Scientist: The target is NreA, from Pseudomonadota: MRSIIAMIEDGRECVDIAQQLHAVEKAVCQAKRTLIQDHIDHCLENTMGALAKGDRAPLEAFKQITKYL

The starting design is a 93-residue minibinder: SAARIRRILAEIAPLKADASAPTRRALQRYMQRVARDVIRLHRILDREFARGVREDSSIPEVAARLMRRVAAFYRREDRVFRRLEREKARIEN

Co-folded model of the target and the binder:
Amino acid sequence: MRSIIAMIEDGRECVDIAQQLHAVEKAVCQAKRTLIQDHIDHCLENTMGALAKGDRAPLEAFKQITKYL
Amino acid sequence: SAARIRRILAEIAPLKADASAPTRRALQRYMQRVARDVIRLHRILDREFARGVREDSSIPEVAARLMRRVAAFYRREDRVFRRLEREKARIEN
Repeated sequence: MRSIIAMIEDGRECVDIAQQLHAVEKAVCQAKRTLIQDHIDHCLENTMGALAKGDRAPLEAFKQITKYL
Repeated sequence: SAARIRRILAEIAPLKADASAPTRRALQRYMQRVARDVIRLHRILDREFARGVREDSSIPEVAARLMRRVAAFYRREDRVFRRLEREKARIEN
């Protein structure tokens, strides 16, 4: 027969796991967005002198959109 | 960027230690999928900038192609998150 303490602890583990899954999902989404933005900056720095000249505003707009992905 | 990855790993570690084997396998598959998708996005970025250099593309032309391809990827990513939310709701009910 399980004790009342064991039943409470089992219930807390389920809630804690669900809360941790939610936090992991949010953290992964934020890390994904940061990694993408960092890589865009890296690519631009590496290729800026070799690309044809033009307005940078469209690329900056793309970077801003990635903040909301 | 490295700091955010370390934070994610720290948040996962207690879950892996305490979760059931099926739950650990599901989380591992999810993280592998996310890692694969990030790598694919980085490759898309690398290819489009390299294409820009080869073809003498302007910055606006590269940006336009990137916007289309990343938006398509984000719509796929959104479906993955919806699936996880349904599974969390089942656990909480």

Where do they meet?

Colleague: The binder's three helices lie against a largely helical target surface that includes Leu21, Val28, Leu35, His39, Leu51 and Phe62. All structures and binding outcomes here are computed, not measured.

Scientist: Binder Pro60 rests on target Gly54, Asp55 and Pro58, while binder Ser1 and Ser57 graze target Asp38 and Leu51, respectively. Does binding survive S1L+S57M+P60Q intact?

Colleague: No, it is predicted to weaken, so the starting design stays. No reliable pose emerges, leaving no contacts to explain why.

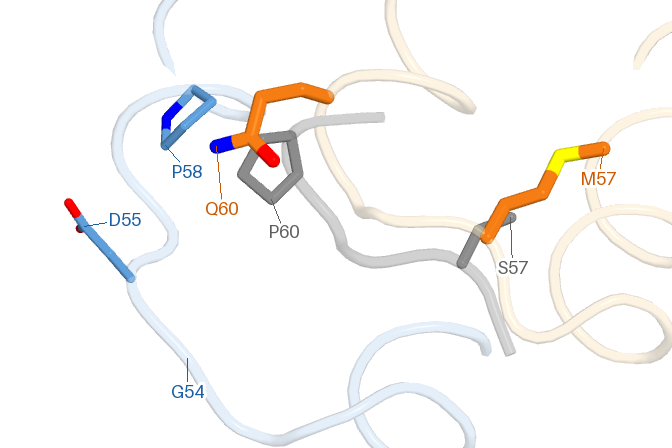
P60Q and S57M near target Gly54, Asp55 and Pro58, with old side chains gray, new ones orange and target residues blue. The close-ups each come from a single predicted structure, whose polar contacts are dashed; the text goes by what most predictions agree on, which may be fewer bonds.

Scientist: Binder Leu27 brushes target Leu21, and binder Met31 lies against target Val28. Binder Lys88 touches target Leu21 and forms a salt bridge with Glu25. True or false: L27V+M31L+K88V would boost affinity.

Colleague: True, predicted affinity rises greatly, making this the best design so far. Binder Val27 grazes target Leu21 and Val24, binder Leu31 only skims target Val28, and binder Val88 keeps target Leu21. The pose shifts, bringing binder Lys16 to target Asp16 and Gln20. More compact nonpolar side chains may let the helices settle better, though no substitution can be credited alone.

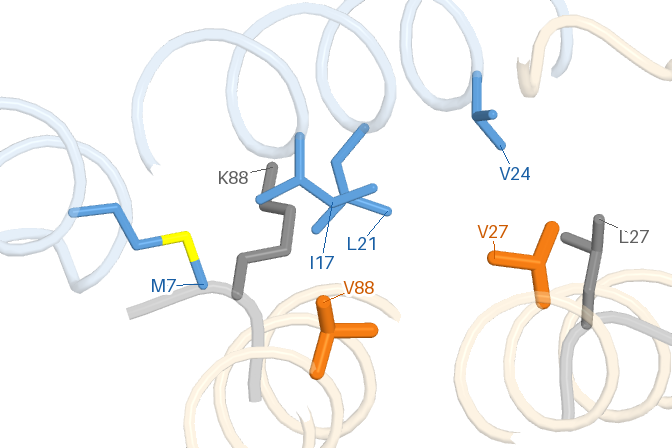
K88V and L27V near target Ile17, Leu21 and Val24, with the old binder laid onto the new pose.

Scientist: With those three carried forward, binder Tyr74 contacts target Ile36 and Leu69. Tell me if Y74W compromises binding.

Colleague: No, modelled binding is about the same, and tyrosine stays. Tryptophan also reaches target Cys29 and Lys32, but the wider contact brings no evident benefit.

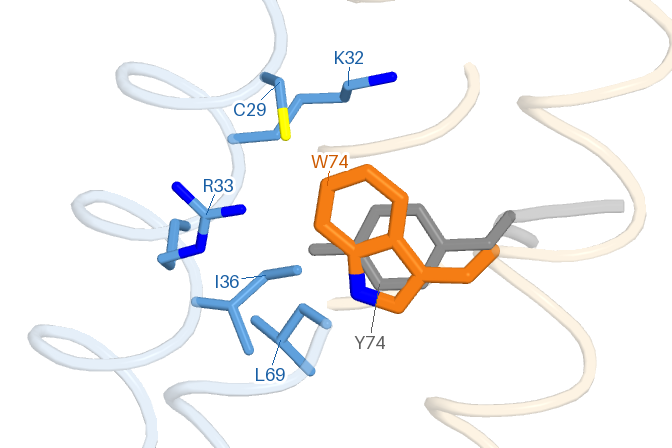
Y74W beside target Cys29, Lys32, Ile36 and Leu69.

Scientist: Binder His42 sits against target Leu35 and His39, with a hydrogen bond to each. Does binding survive H42F?

Colleague: Yes, it is predicted to hold level, so the substitution is not adopted. Phenylalanine lies against target Leu35, Ile36 and His39 without those bonds. Nonpolar packing may make up for their loss.

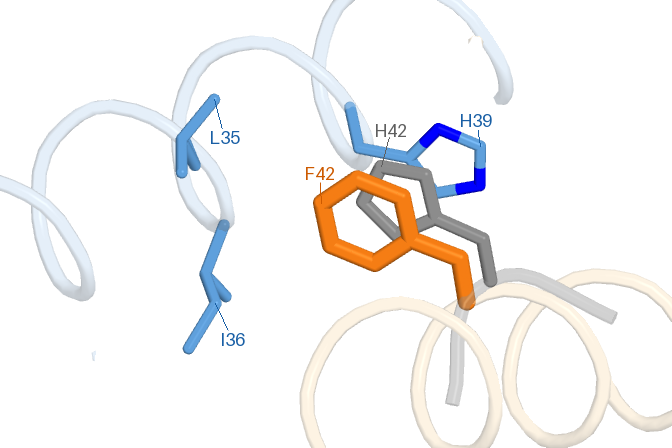
H42F beside target Leu35, Ile36 and His39.

Scientist: Binder Val27 only just reaches target Leu21 and Val24. True or false: V27I would raise affinity.

Colleague: False; computed affinity stays level, and valine remains. The longer isoleucine meets both residues more fully, but binder Lys16 loses its salt bridge to target Asp16, perhaps offsetting the gain.

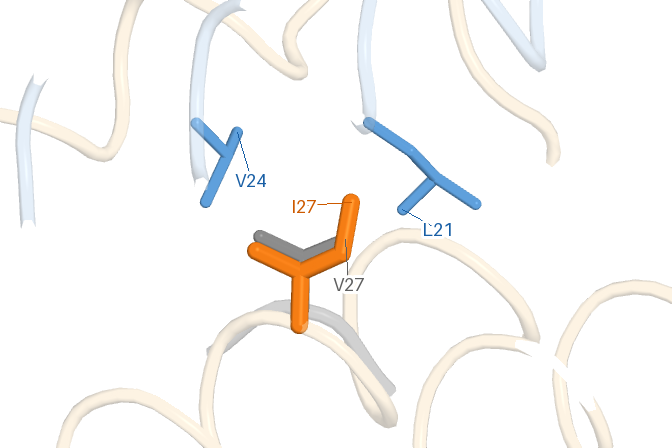
V27I beside target Leu21 and Val24.

Scientist: Binder His42 bonds to target Leu35 and His39, while binder Val88 and, faintly, Glu85 touch target Leu21. Tell me if H42M+E85L+V88Y compromises binding.

Colleague: Yes, predicted binding suffers, and the design is dropped. Methionine keeps the packing without the hydrogen bonds, leucine adds target Ile4, and tyrosine adds target Ile17. Losing both the ring and the bonds at binder position 42 may hurt, but that effect isn't isolated.

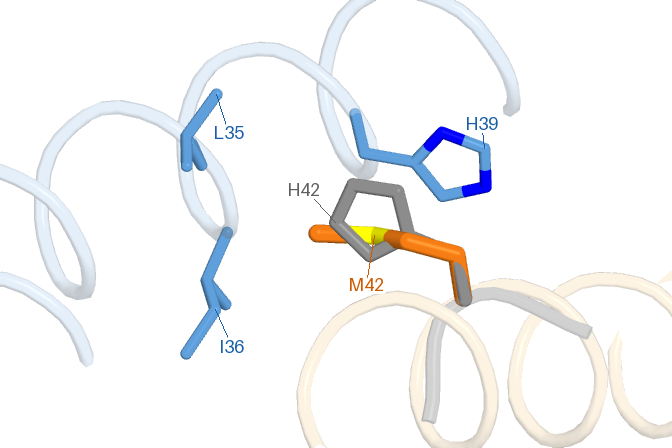
H42M beside target Leu35, Ile36 and His39.

Scientist: Binder Leu66 leans on target Phe62. Does binding survive L66V intact?

Colleague: Yes, and it is predicted to improve, giving a new best design so far. Valine touches target Ile40 as well as Phe62. Binder Phe49 now reaches target Phe62 too, and binder Asp56 forms a salt bridge with target Lys53. The shorter side chain probably lets its neighbors draw closer.

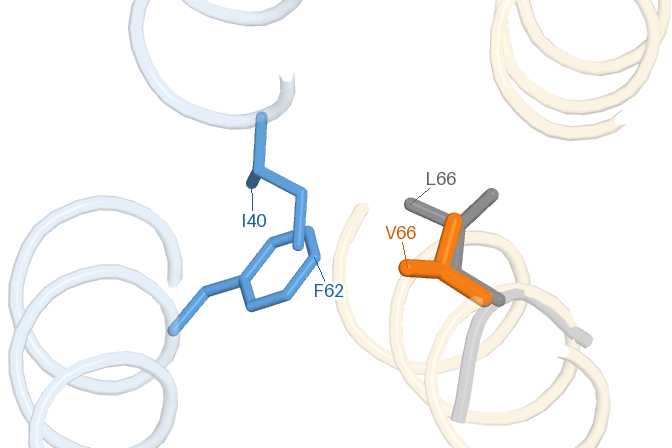
L66V beside target Ile40 and Phe62.

Scientist: We keep L66V, then. Binder Leu15 contacts target Gln20, binder Gly52 skims target Leu51, and binder Phe73 covers target Lys32 and Ile36. True or false: L15G+G52K+F73W would boost affinity.

Colleague: False; predicted affinity falls sharply, so all three are discarded. The binder can't be placed with confidence. Removing leucine's packing or crowding in tryptophan could contribute, but the cause is unresolved.

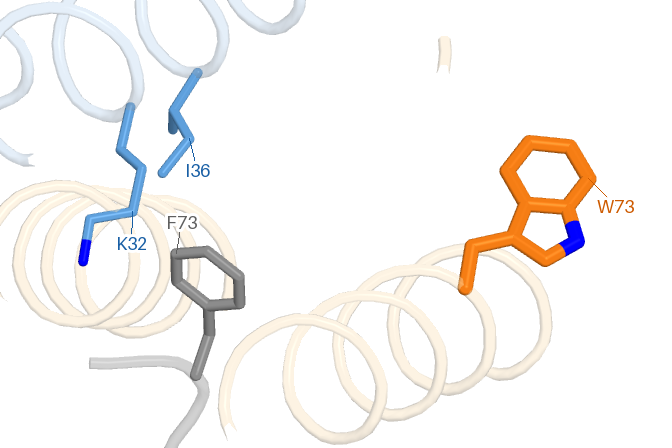
F73W near target Lys32 and Ile36, with the variant laid onto the earlier design's pose.

Scientist: Binder His42 bonds to target Leu35 and His39, binder Ser57 makes a backbone hydrogen bond to target Lys53, and binder Val66 meets target Ile40 and Phe62. Tell me if H42L+S57D+V66L compromises binding.

Colleague: Yes, modelled binding is weaker, and none is kept. Binder Leu42 loses the bond to target Leu35, aspartate finds no stable partner, and binder Leu66 gives up target Ile40. Reversing the favorable L66V plausibly explains part of the decline.

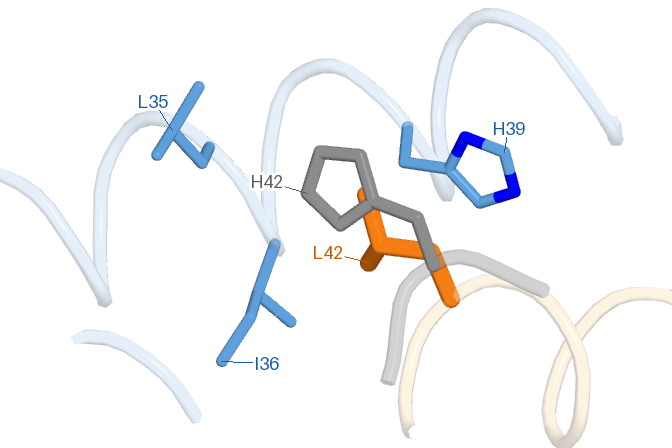
H42L beside target Leu35, Ile36 and His39.

Scientist: Binder Arg4 brushes target Leu35, binder Asp46 hydrogen-bonds to target His39, and binder Phe49 nestles among target Cys43, Leu44 and Phe62. Does binding survive R4F+D46T+F49V intact?

Colleague: No, it is expected to weaken, so the design is set aside. The new phenylalanine meets target Leu35 and threonine keeps the hydrogen bond, but valine trades target Leu44 and Phe62 for Thr47 and Met48. That trade is a plausible cause, though not an isolated one.

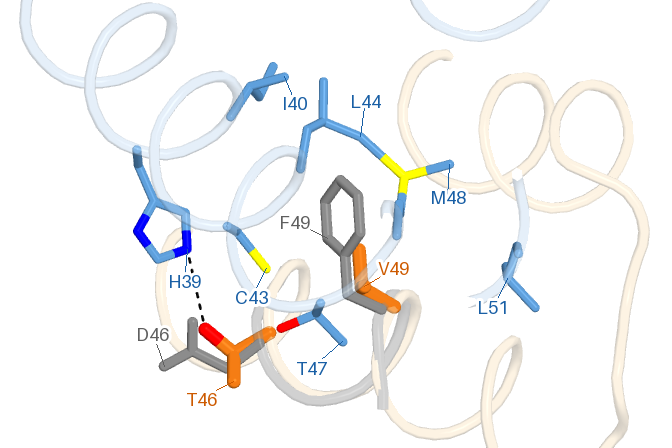
F49V and D46T near target His39, Cys43, Leu44, Thr47 and Met48.

Scientist: Besides that same Phe49, consider binder Phe73, on target Lys32 and Ile36, and binder Glu85, grazing target Leu21. True or false: F49W+F73Y+E85I would raise affinity.

Colleague: False; computed affinity drops steeply, and nothing carries forward. Both new rings keep the old partners, and isoleucine adds target Ser3 and Ile4. However, binder Leu45 and Val53 lose target Ile40 and Ala50, respectively. Bulky tryptophan may displace them, though the other substitutions could share the blame.

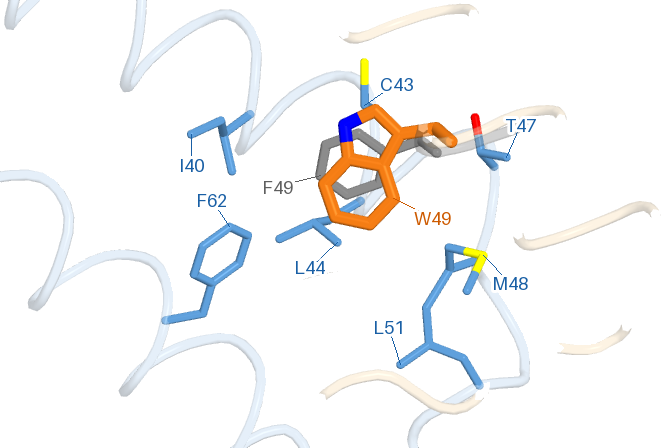
F49W among target Ile40, Cys43, Leu44 and Phe62.

Scientist: Tell me if F49Y alone, changing the ring that touches target Cys43, Leu44 and Phe62, compromises binding.

Colleague: Yes, predicted binding is compromised, so phenylalanine stays. Like valine, tyrosine leaves target Leu44 and Phe62 for Thr47 and Met48. This nonpolar pocket apparently accommodates the added hydroxyl poorly.

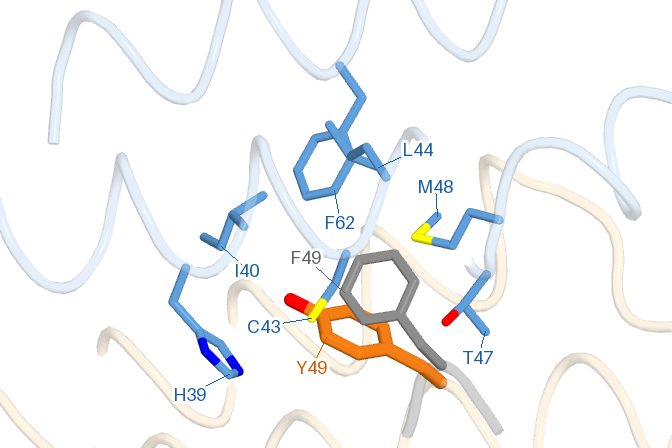
F49Y among target Cys43, Leu44, Thr47, Met48 and Phe62.

Scientist: Binder Ala63 sits against target Phe62. Does binding survive A63L intact?

Colleague: No, it weakens in the prediction, and alanine is retained. Leucine keeps target Phe62 and adds Ile65, so the contacts don't explain the loss. Space there may simply be tight.

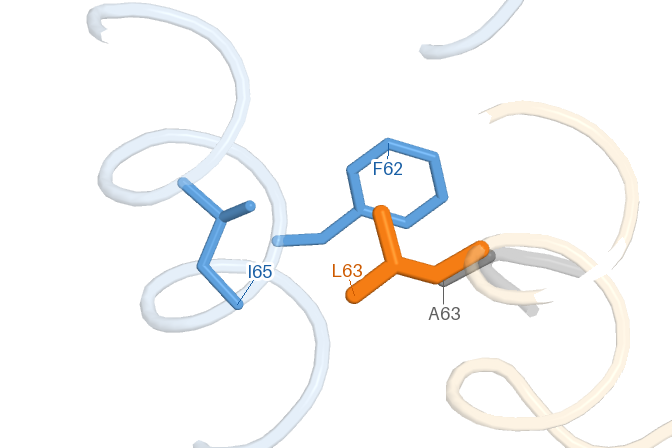
A63L beside target Phe62 and Ile65.

Scientist: Binder Ile5 rests on target Leu35, binder Ile8 skims target Ala31 and Leu35, and binder Val70 grazes target Ile36 and Leu69. True or false: I5S+I8V+V70I would boost affinity.

Colleague: False; predicted affinity stays level, and the best design so far stands. Serine still touches target Leu35, and the other two meet their partners more fully. Binder Leu45 and Val66 lose target Ile40, possibly cancelling any benefit.

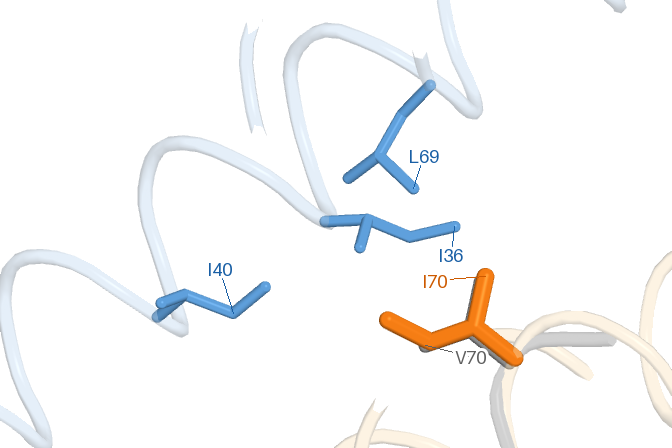
V70I near target Ile36, Ile40 and Leu69.

Scientist: Binder Leu41 contacts target Ile36, binder His42 bonds to target Leu35 and His39, and binder Met67 lies on target Ile65 and Leu69. Tell me if L41F+H42W+M67F compromises binding.

Colleague: No, modelled binding is about unchanged, and they aren't adopted. All three keep their partners, and binder Phe67 adds target Phe62. Tryptophan, which has a ring NH like histidine, preserves the bond to the backbone of target Leu35, which may help it fit.

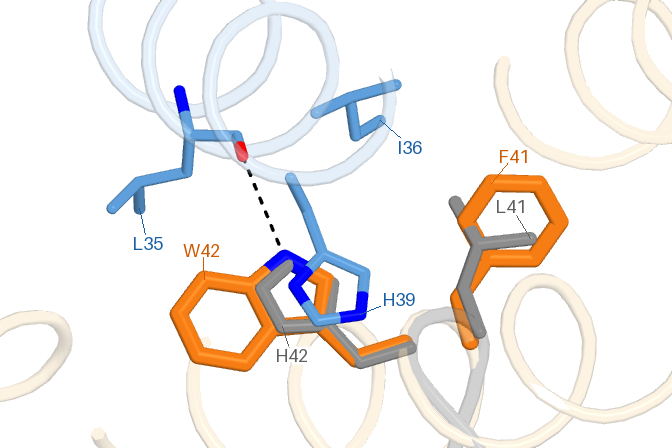
H42W and L41F beside target Leu35, Ile36 and His39.

Scientist: Binder Leu9 makes only glancing contact with target Ala31. Does binding survive L9F?

Colleague: Yes, it is predicted to stay level, so leucine remains. Phenylalanine spreads over target Val28, Ala31, Lys32 and Leu35, and the contacts don't reveal why that gains nothing.

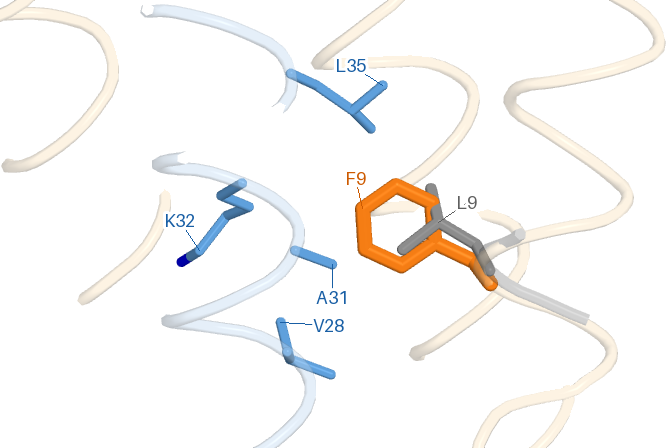
L9F beside target Val28, Ala31, Lys32 and Leu35.

Scientist: Which design is best overall?

Colleague: The one carrying L27V+M31L+L66V+K88V, predicted to bind far better than the start, with a confidently modelled interface: SAARIRRILAEIAPLKADASAPTRRAVQRYLQRVARDVIRLHRILDREFARGVREDSSIPEVAARVMRRVAAFYRREDRVFRRLEREVARIEN

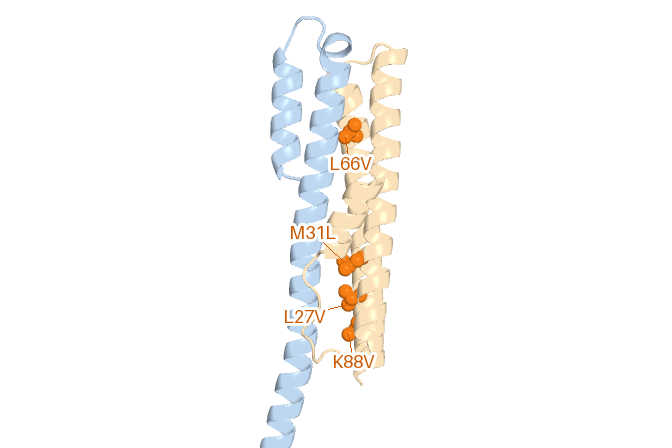
The final complex, with the target pale blue, the binder pale orange and side chains that differ from the start as orange spheres.

Scientist: What does this target want from a binder?

Colleague: The predictions favor closely fitted nonpolar side chains. At the core, they prefer binder Phe49 against target Cys43, Leu44 and Phe62, with the binder's small Ala63 and Val66 alongside. Compact binder Val27, Leu31 and Val88 are favored as a set, near target Leu21 to Val28.

Binder Leu45, Val53, Ile59, Phe73 and Tyr74 extend the packing, while binder Lys16, Asp46 and Asp56 pair with target Asp16, His39 and Lys53, respectively. The Lys16 salt bridge seems dispensable, since several designs lose it and hold level. Binder position 42 accepts histidine, phenylalanine or tryptophan; methionine and leucine appear there only in poorer designs carrying other substitutions.

The predictions argue against tyrosine at binder position 49, leucine at 63 or 66 and, less certainly, valine or tryptophan at 49. Larger side chains at 9, 27 and 74 add contacts without improving predicted binding, so fit appears to matter more than bulk.